A tyrosine on a strand of shikimate kinase from Xanthomonadaceae, beside a glycine-proline loop and near a helix, marks the site considered here. The binder is a nanobody, numbered sequentially along its chain. All structures and binding outcomes below are computed, not measured.

Target sequence: MAESIVVYGPMASGKSLNAEAICQAYGLKRVVELDERLQRKGEDWQLSQNDVVMLTNDQALAERTAQRMRVKTVAITEARLRVGAAWRALR

Starting nanobody: QVQLVESGGGLVQAGGSLRLSCVVSGSTISTNGMGWYRQAPGKQRELVAAIFTDGGTNYVDSVKGRFTISKDNAKKTVYLQMNSLKPEDTADYFCNLELASPPYPSVWGQGTQVTVSS

Predicted starting complex, target first:
């Protein structure tokens, strides 16, 4: 069981495309989209202090969520470096 | 304005060592991860080594055990210690900083050439 993180970065930064790779890089299990427009029907969107990568385009939302959940924020730029060679660039 | 200046490249025989430096001006590096990239002629730029804000590192498999990335936040400098150099390490080496705040600008240096002769 690993502590959840909140990954933030702009639209089209590759957060959703690379969500699984980010999970693997941080030893986490599932993804929750915090931005309602990006949430998909039928996905588990429950927040948890453990095992979740939370994604948002909004840095302020990321910071508030991380504070409430007592977890860390991670900028997409750092997540990309941690994923490394597995990172998939947008076309 | 943020600027990155690489140095330390040069010509070295296989098995040799070089230490690259990347000096950052106009920003702190304590709150941003940074990476070293390389580009050989006719190839795409690839990530070689990364150092994260928590001090953790990651490396491409071909350099693990030979290259070490480190940083000095006070000097705003990132280093790449390259040992046991091989001809396949020949490339132009670049450091990169992507700021973690909107609009998330990406900044590159001009690069420093590393040439490893056999």
């Amino acid at each position: 069981m690993a502590e959840s993180i909140v990954v933030y970065g702009p639209m089209a930064s590759g957060k959703s495309l690379n969500a699984e790779a980010i999970c693997q890089a941080y030893g986490l299990k599932r993804v929750v989209e915090l931005d309602e427009r990006l949430q998909r029907k039928g996905e588990d969107w429950q927040l948890s202090q453990n095992d979740v990568v939370m994604l948002t385009n909004d840095q302020a939302l990321a910071e508030r969520t991380a504070q409430r959940m007592r977890v860390k924020t991670v900028a997409i730029t750092e997540a990309r470096l941690r994923v490394g060679a597995a990172w998939r660039a947008l076309r | 304005q943020v600027q990155l200046v690489e140095s330390g490249g040069g010509l070295v025989q296989a098995g040799g060592s070089l230490r690259l430096s990347c000096v950052v001006s106009g920003s702190t590096i304590s709150t941003n991860g940074m990476g070293w990239y390389r580009q050989a002629p006719g190839k795409q730029r690839e990530l070689v080594a990364a150092i994260f804000t928590d001090g953790g590192t990651n490396y491409v498999d071909s350099v693990k055990g030979r290259f070490t990335i480190s940083k000095d936040n006070a000097k705003k400098t990132v280093y790449l210690q390259m040992n046991s150099l091989k001809p396949e390490d020949t490339a132009d080496y670049f450091c990169n900083l992507e700021l973690a705040s909107p609009p998330y600008p990406s900044v590159w240096g001009q690069g420093t050439q590393v040439t490893v002769s056999s």

How is binding affected by G33A, in CDR1 of a starting design that has no reliable pose?

Prediction: Positively. A defined complex emerges, with Ala33 against the target's Glu78. The added methyl may fill a small gap or steady the loop. This mutant becomes the current lead.

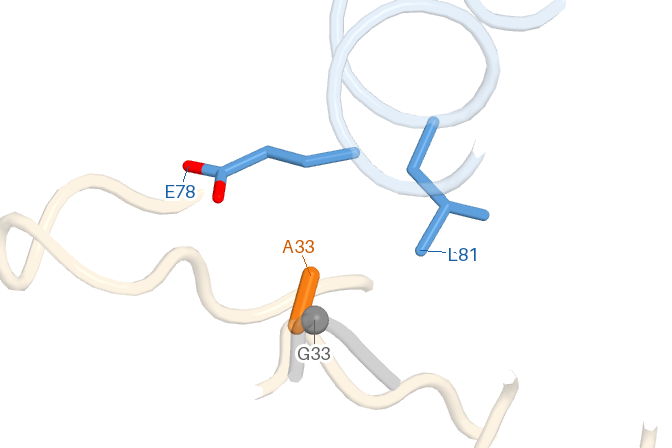
G33A near the target's Glu78 and Leu81, with the old side chain gray, the new one orange and target residues blue. Dashes in these pictures mark polar contacts in a single prediction; the text follows the consensus of the predictions, so the two can differ.

Do A33R and Y104W together improve, impair or maintain binding? Ala33 rests on the target's Glu78, and Tyr104 in CDR3 lies against the target's Tyr8, Gly9 and Pro10.

Prediction: They likely impair it severely. No reliable pose remains. Both side chains grow, so crowding is plausible, but neither can be singled out.

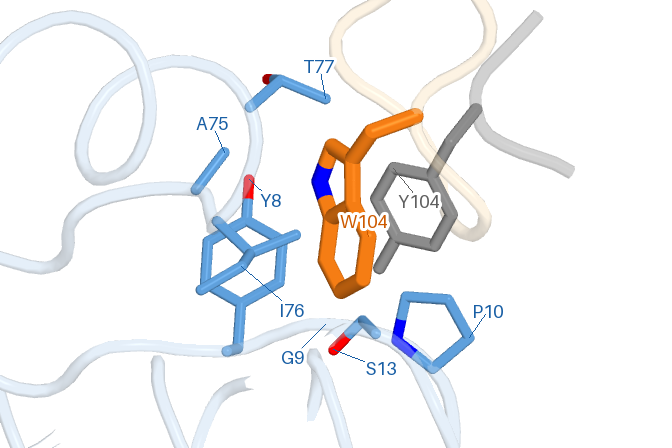
Y104W laid onto the earlier pose, near the target's Tyr8, Gly9, Pro10 and Thr77.

Would P102R with Y104L compromise the binder's hold? In CDR3, Pro102 grazes the target's Gln59, while Tyr104 covers the target's Tyr8 and adjoining loop.

Prediction: Yes, probably badly. The binder finds no clear placement. Losing the aromatic face, the proline's rigidity or both could be responsible.

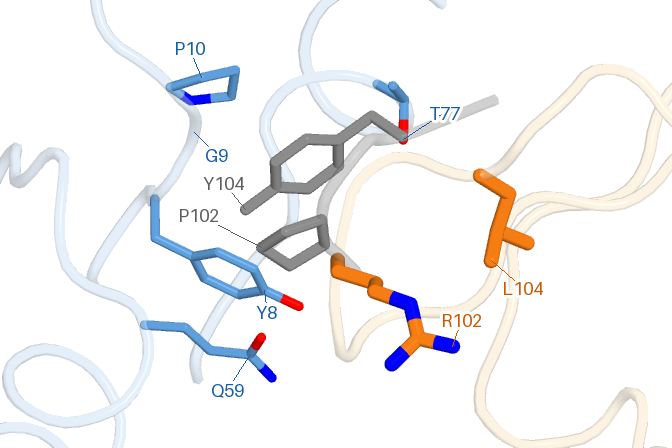
Y104L and P102R near the target's Tyr8, Gly9, Pro10 and Gln59.

Is the D54E mutant a stronger binder? Asp54 in CDR2 forms a salt bridge with the target's Arg82, close to the like charge of the target's Glu78.

Prediction: No, it is weaker. Glu54 keeps both relationships, but the binder's Thr53 loses its packing and backbone hydrogen bond with the target's Glu78. The longer acid may nudge the loop out of position.

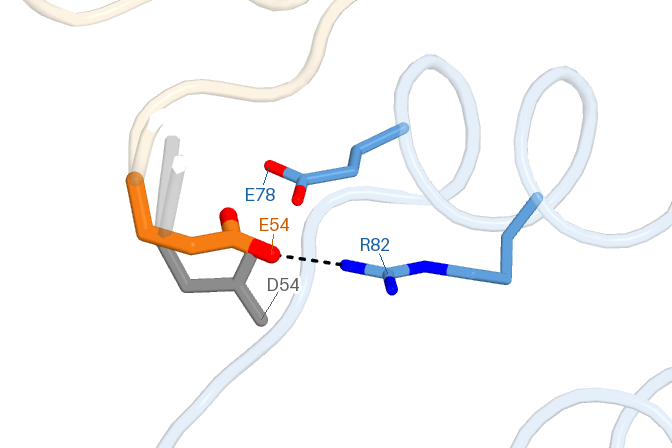
D54E beside the target's Glu78 and Arg82.

If A100L were made, would binding suffer? Ala100 in CDR3 hydrogen-bonds through the backbone to the target's Tyr8.

Prediction: Yes, greatly. The pose becomes uncertain. A backbone bond needs a close approach, which leucine's bulk may prevent.

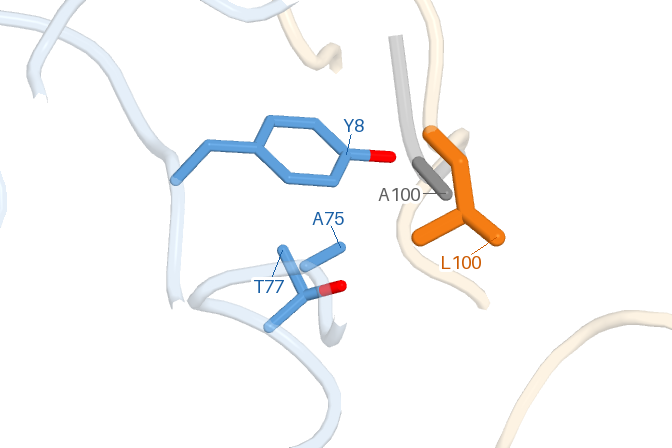
A100L near the target's Tyr8, Ala75 and Thr77.

What do F52H and S101L do to binding? Phe52 in CDR2 sits against the target's Glu78, Leu81 and Arg82, and Ser101 in CDR3 brushes the target's Gln59.

Prediction: They weaken it sharply, leaving no dependable pose. Histidine's smaller, more polar ring may suit the helix surface poorly, though the leucine could also contribute.

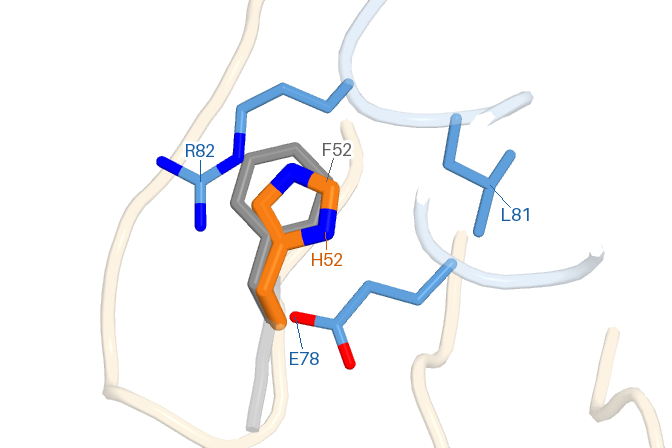
F52H laid onto the earlier pose, by the target's Glu78, Leu81 and Arg82.

Is L99N likely to improve, impair or maintain binding? Leu99 in CDR3 makes only slight contact with the target's Thr77.

Prediction: It likely impairs it, and the pose is no longer clear. So faint a contact hardly explains this; leucine may help support the loop itself.

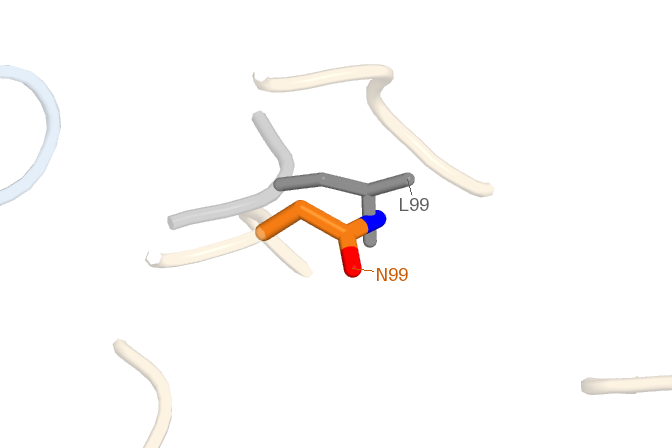
L99N, with no target residue close enough to draw.

Would P105G loosen the binder's hold? Pro105 in CDR3 has no consistent contact with the target.

Prediction: Unlikely; the hold would probably tighten greatly. Gly105 only skims the target's Thr77, but the binder's Leu99 gains a backbone hydrogen bond to that threonine. Removing proline's constraint may let CDR3 settle closer. The current lead now carries G33A and P105G.

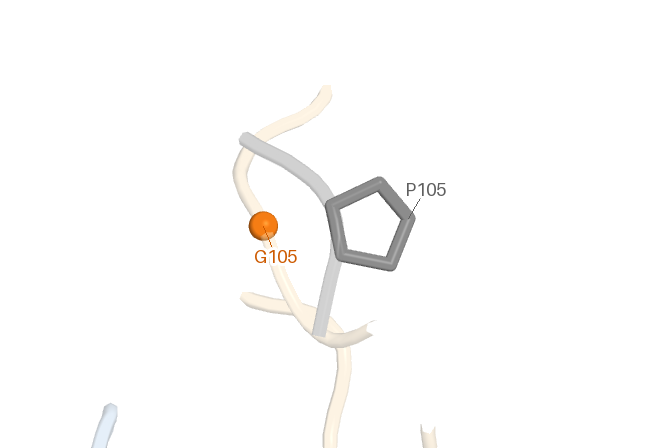
P105G, with no target residue near enough to show.

Does the F52A mutant bind more strongly? Phe52 spans the target's Glu78, Leu81 and Arg82.

Prediction: No, it is far weaker, with no settled pose. A methyl probably cannot replace a ring that covers the leucine and the nonpolar stems of both charged side chains.

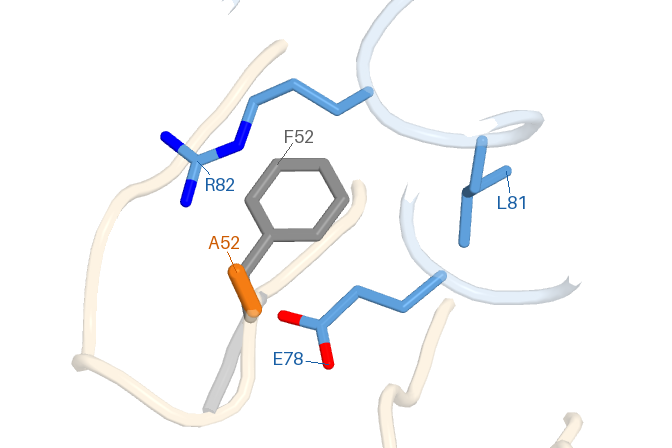
F52A laid onto the earlier pose, facing the target's Glu78, Leu81 and Arg82.

Would binding suffer with S101R? In the current lead, Ser101 hydrogen-bonds to the target's Gln59.

Prediction: No, it would hold about steady. Arg101 loses the bond and merely brushes the glutamine, suggesting that the bond is dispensable and the long side chain finds room. The current lead keeps serine.

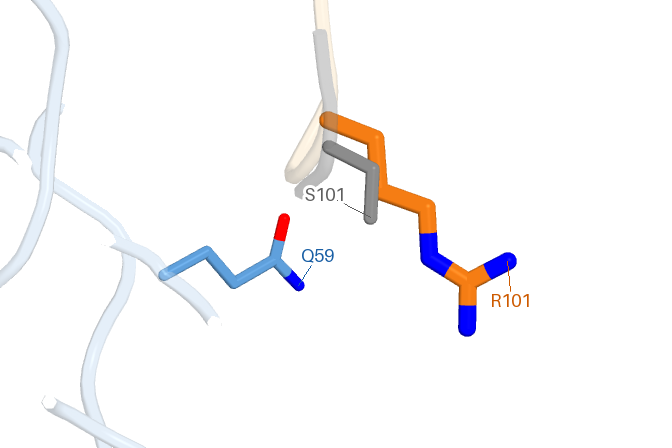
S101R beside the target's Gln59.

How does binding respond to G56Q with A100Q? Gly56 in CDR2 lightly touches the target's Arg82, and Ala100 makes its backbone bond to the target's Tyr8.

Prediction: Very negatively. No convincing pose survives. Crowding at position 100 would fit the earlier leucine result, but replacing the glycine may also distort CDR2.

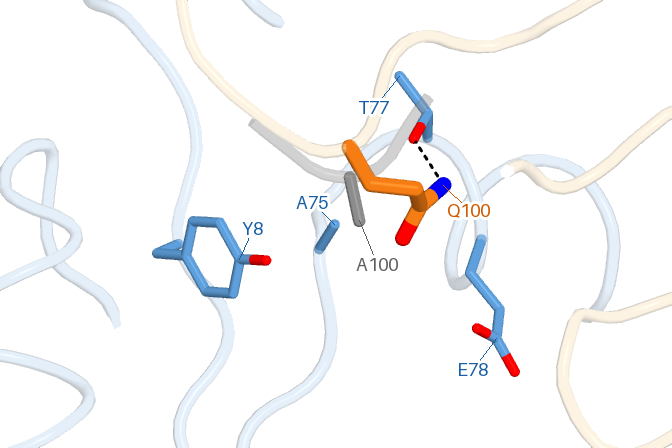
A100Q near the target's Tyr8, Ala75, Thr77 and Glu78.

Should Y104G improve, impair or maintain binding? Tyr104 now lies against the target's Tyr8, Pro10 and Thr77.

Prediction: It likely impairs it greatly. Gly104 retains only a glancing contact with the target's Thr77. The binder's Pro103 comes to rest on the target's Tyr8, but apparently cannot make up for the ring's broad surface.

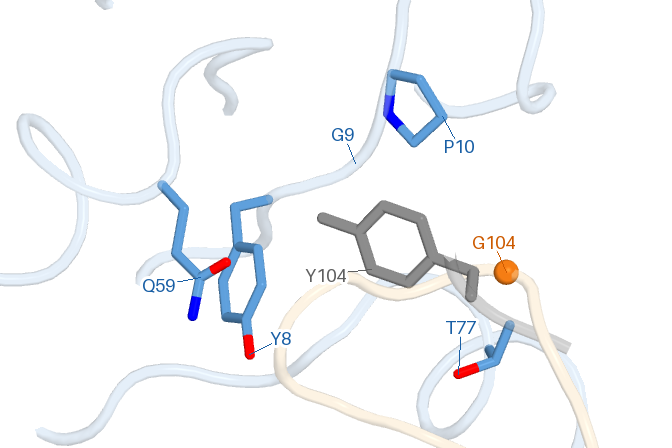
Y104G near the target's Tyr8, Gly9, Pro10 and Thr77.

Would E98D compromise the hold? Glu98 in CDR3 leans on the target's Leu81.

Prediction: Yes, probably severely. The binder loses its defined placement. Aspartate keeps the charge but has one less methylene, suggesting that reach and nonpolar surface matter here.

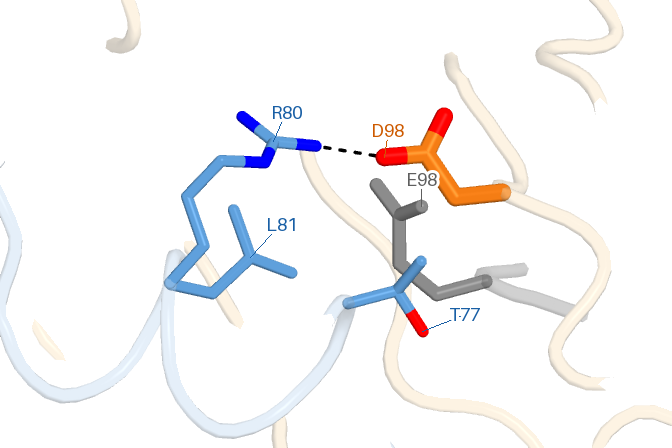
E98D near the target's Thr77, Arg80 and Leu81.

Is the mutant with A33G and G105A a stronger binder? Ala33 sits against the target's Glu78, and Gly105 skims the target's Thr77.

Prediction: No, it is much weaker. Gly33 only grazes the target's Glu78 and Leu81, and Ala105 makes no lasting contact. Hydrogen bonds also vanish from the binder's Asn58 to the target's Arg82 backbone, and from its Ser101 to the target's Gln59. The substitutions may undo both earlier gains, though their shares cannot be separated.

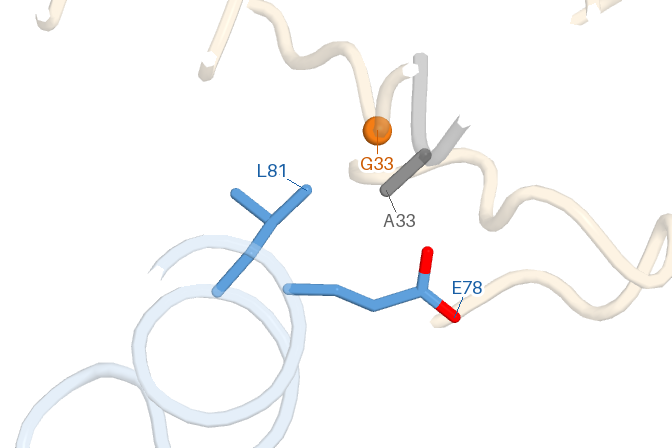
A33G near the target's Glu78 and Leu81.

If N58S were made, would binding suffer? Asn58 in CDR2 hydrogen-bonds to the backbone of the target's Arg82.

Prediction: No, it would stay about the same. The shorter Ser58 has no regular target contact, so that bond seems to add little. The current lead keeps asparagine.

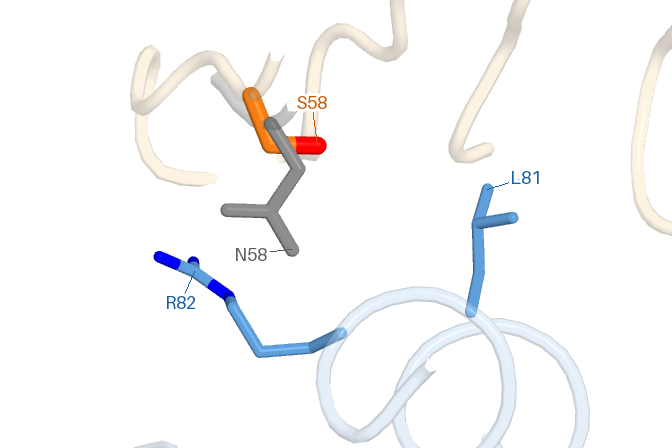
N58S near the target's Leu81 and Arg82.

How is binding affected by E98M with Y104F? Glu98 contacts the target's Leu81, and Tyr104 the target's Tyr8, Pro10 and Thr77.

Prediction: Positively. Met98 nestles against the target's Thr77, while Phe104 keeps the tyrosine's contacts and also meets the target's Gly9. Shedding a charge and a hydroxyl may make these side chains easier to bury, though neither substitution can be credited alone. Both join the current lead.

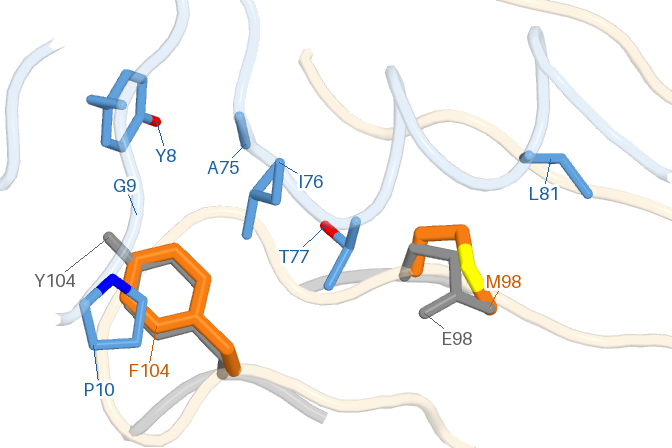
Y104F and E98M near the target's Tyr8, Gly9, Pro10, Thr77 and Leu81.

Does D54G improve, impair or maintain binding? Asp54 forms its salt bridge with the target's Arg82.

Prediction: It likely impairs it heavily, and no trustworthy pose remains. Glycine removes the charge pairing and may loosen CDR2. Taken with D54E, this suggests that both charge and length matter.

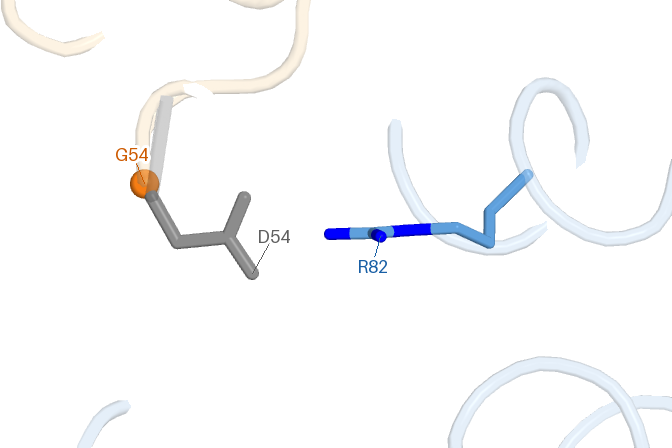
D54G laid onto the earlier pose, opposite the target's Arg82.

The best design overall carries G33A, E98M, Y104F and P105G. It has a well-defined modelled interface and is predicted to bind far better than the start.

Final nanobody: QVQLVESGGGLVQAGGSLRLSCVVSGSTISTNAMGWYRQAPGKQRELVAAIFTDGGTNYVDSVKGRFTISKDNAKKTVYLQMNSLKPEDTADYFCNLMLASPPFGSVWGQGTQVTVSS

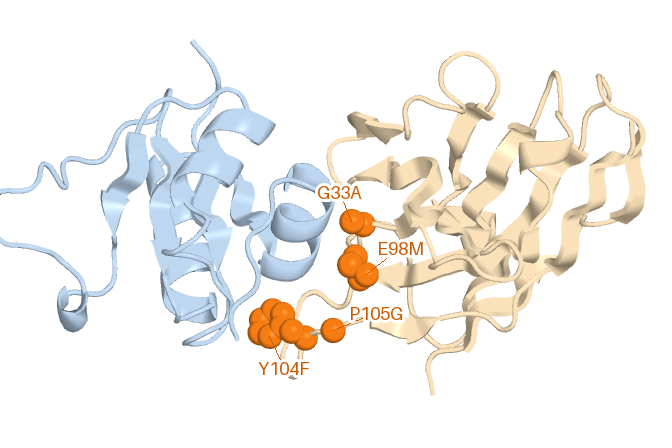
The whole final complex, with the target pale blue, the binder pale orange and the side chains that differ from the start as orange spheres.

What does this target want from a binder?

Along the target's helix, the predictions favor a phenylalanine at binder position 52 to cover Glu78, Leu81 and Arg82, and a short acid at 54 to pair with Arg82. The binder's Ala33 and Thr53 meet the target's Glu78, the threonine through hydrogen bonds as well as packing, while framework Leu47 and CDR2 Ala50 rest on the target's Leu81.

In CDR3, they favor an aromatic ring at 104 over the target's Tyr8, Gly9, Pro10 and Thr77, best seen as phenylalanine paired with methionine at 98. They also favor leucine at 99 and a small alanine at 100, which make backbone hydrogen bonds to the target's Thr77 and Tyr8 respectively, and a flexible glycine at 105. The hydrogen bonds from binder positions 58 and 101 each appear optional.

The predictions argue against stripping the ring from 52 or 104, lengthening or removing the acid at 54, shortening 98 to aspartate, putting asparagine at 99, adding bulk at 100 or keeping proline at 105.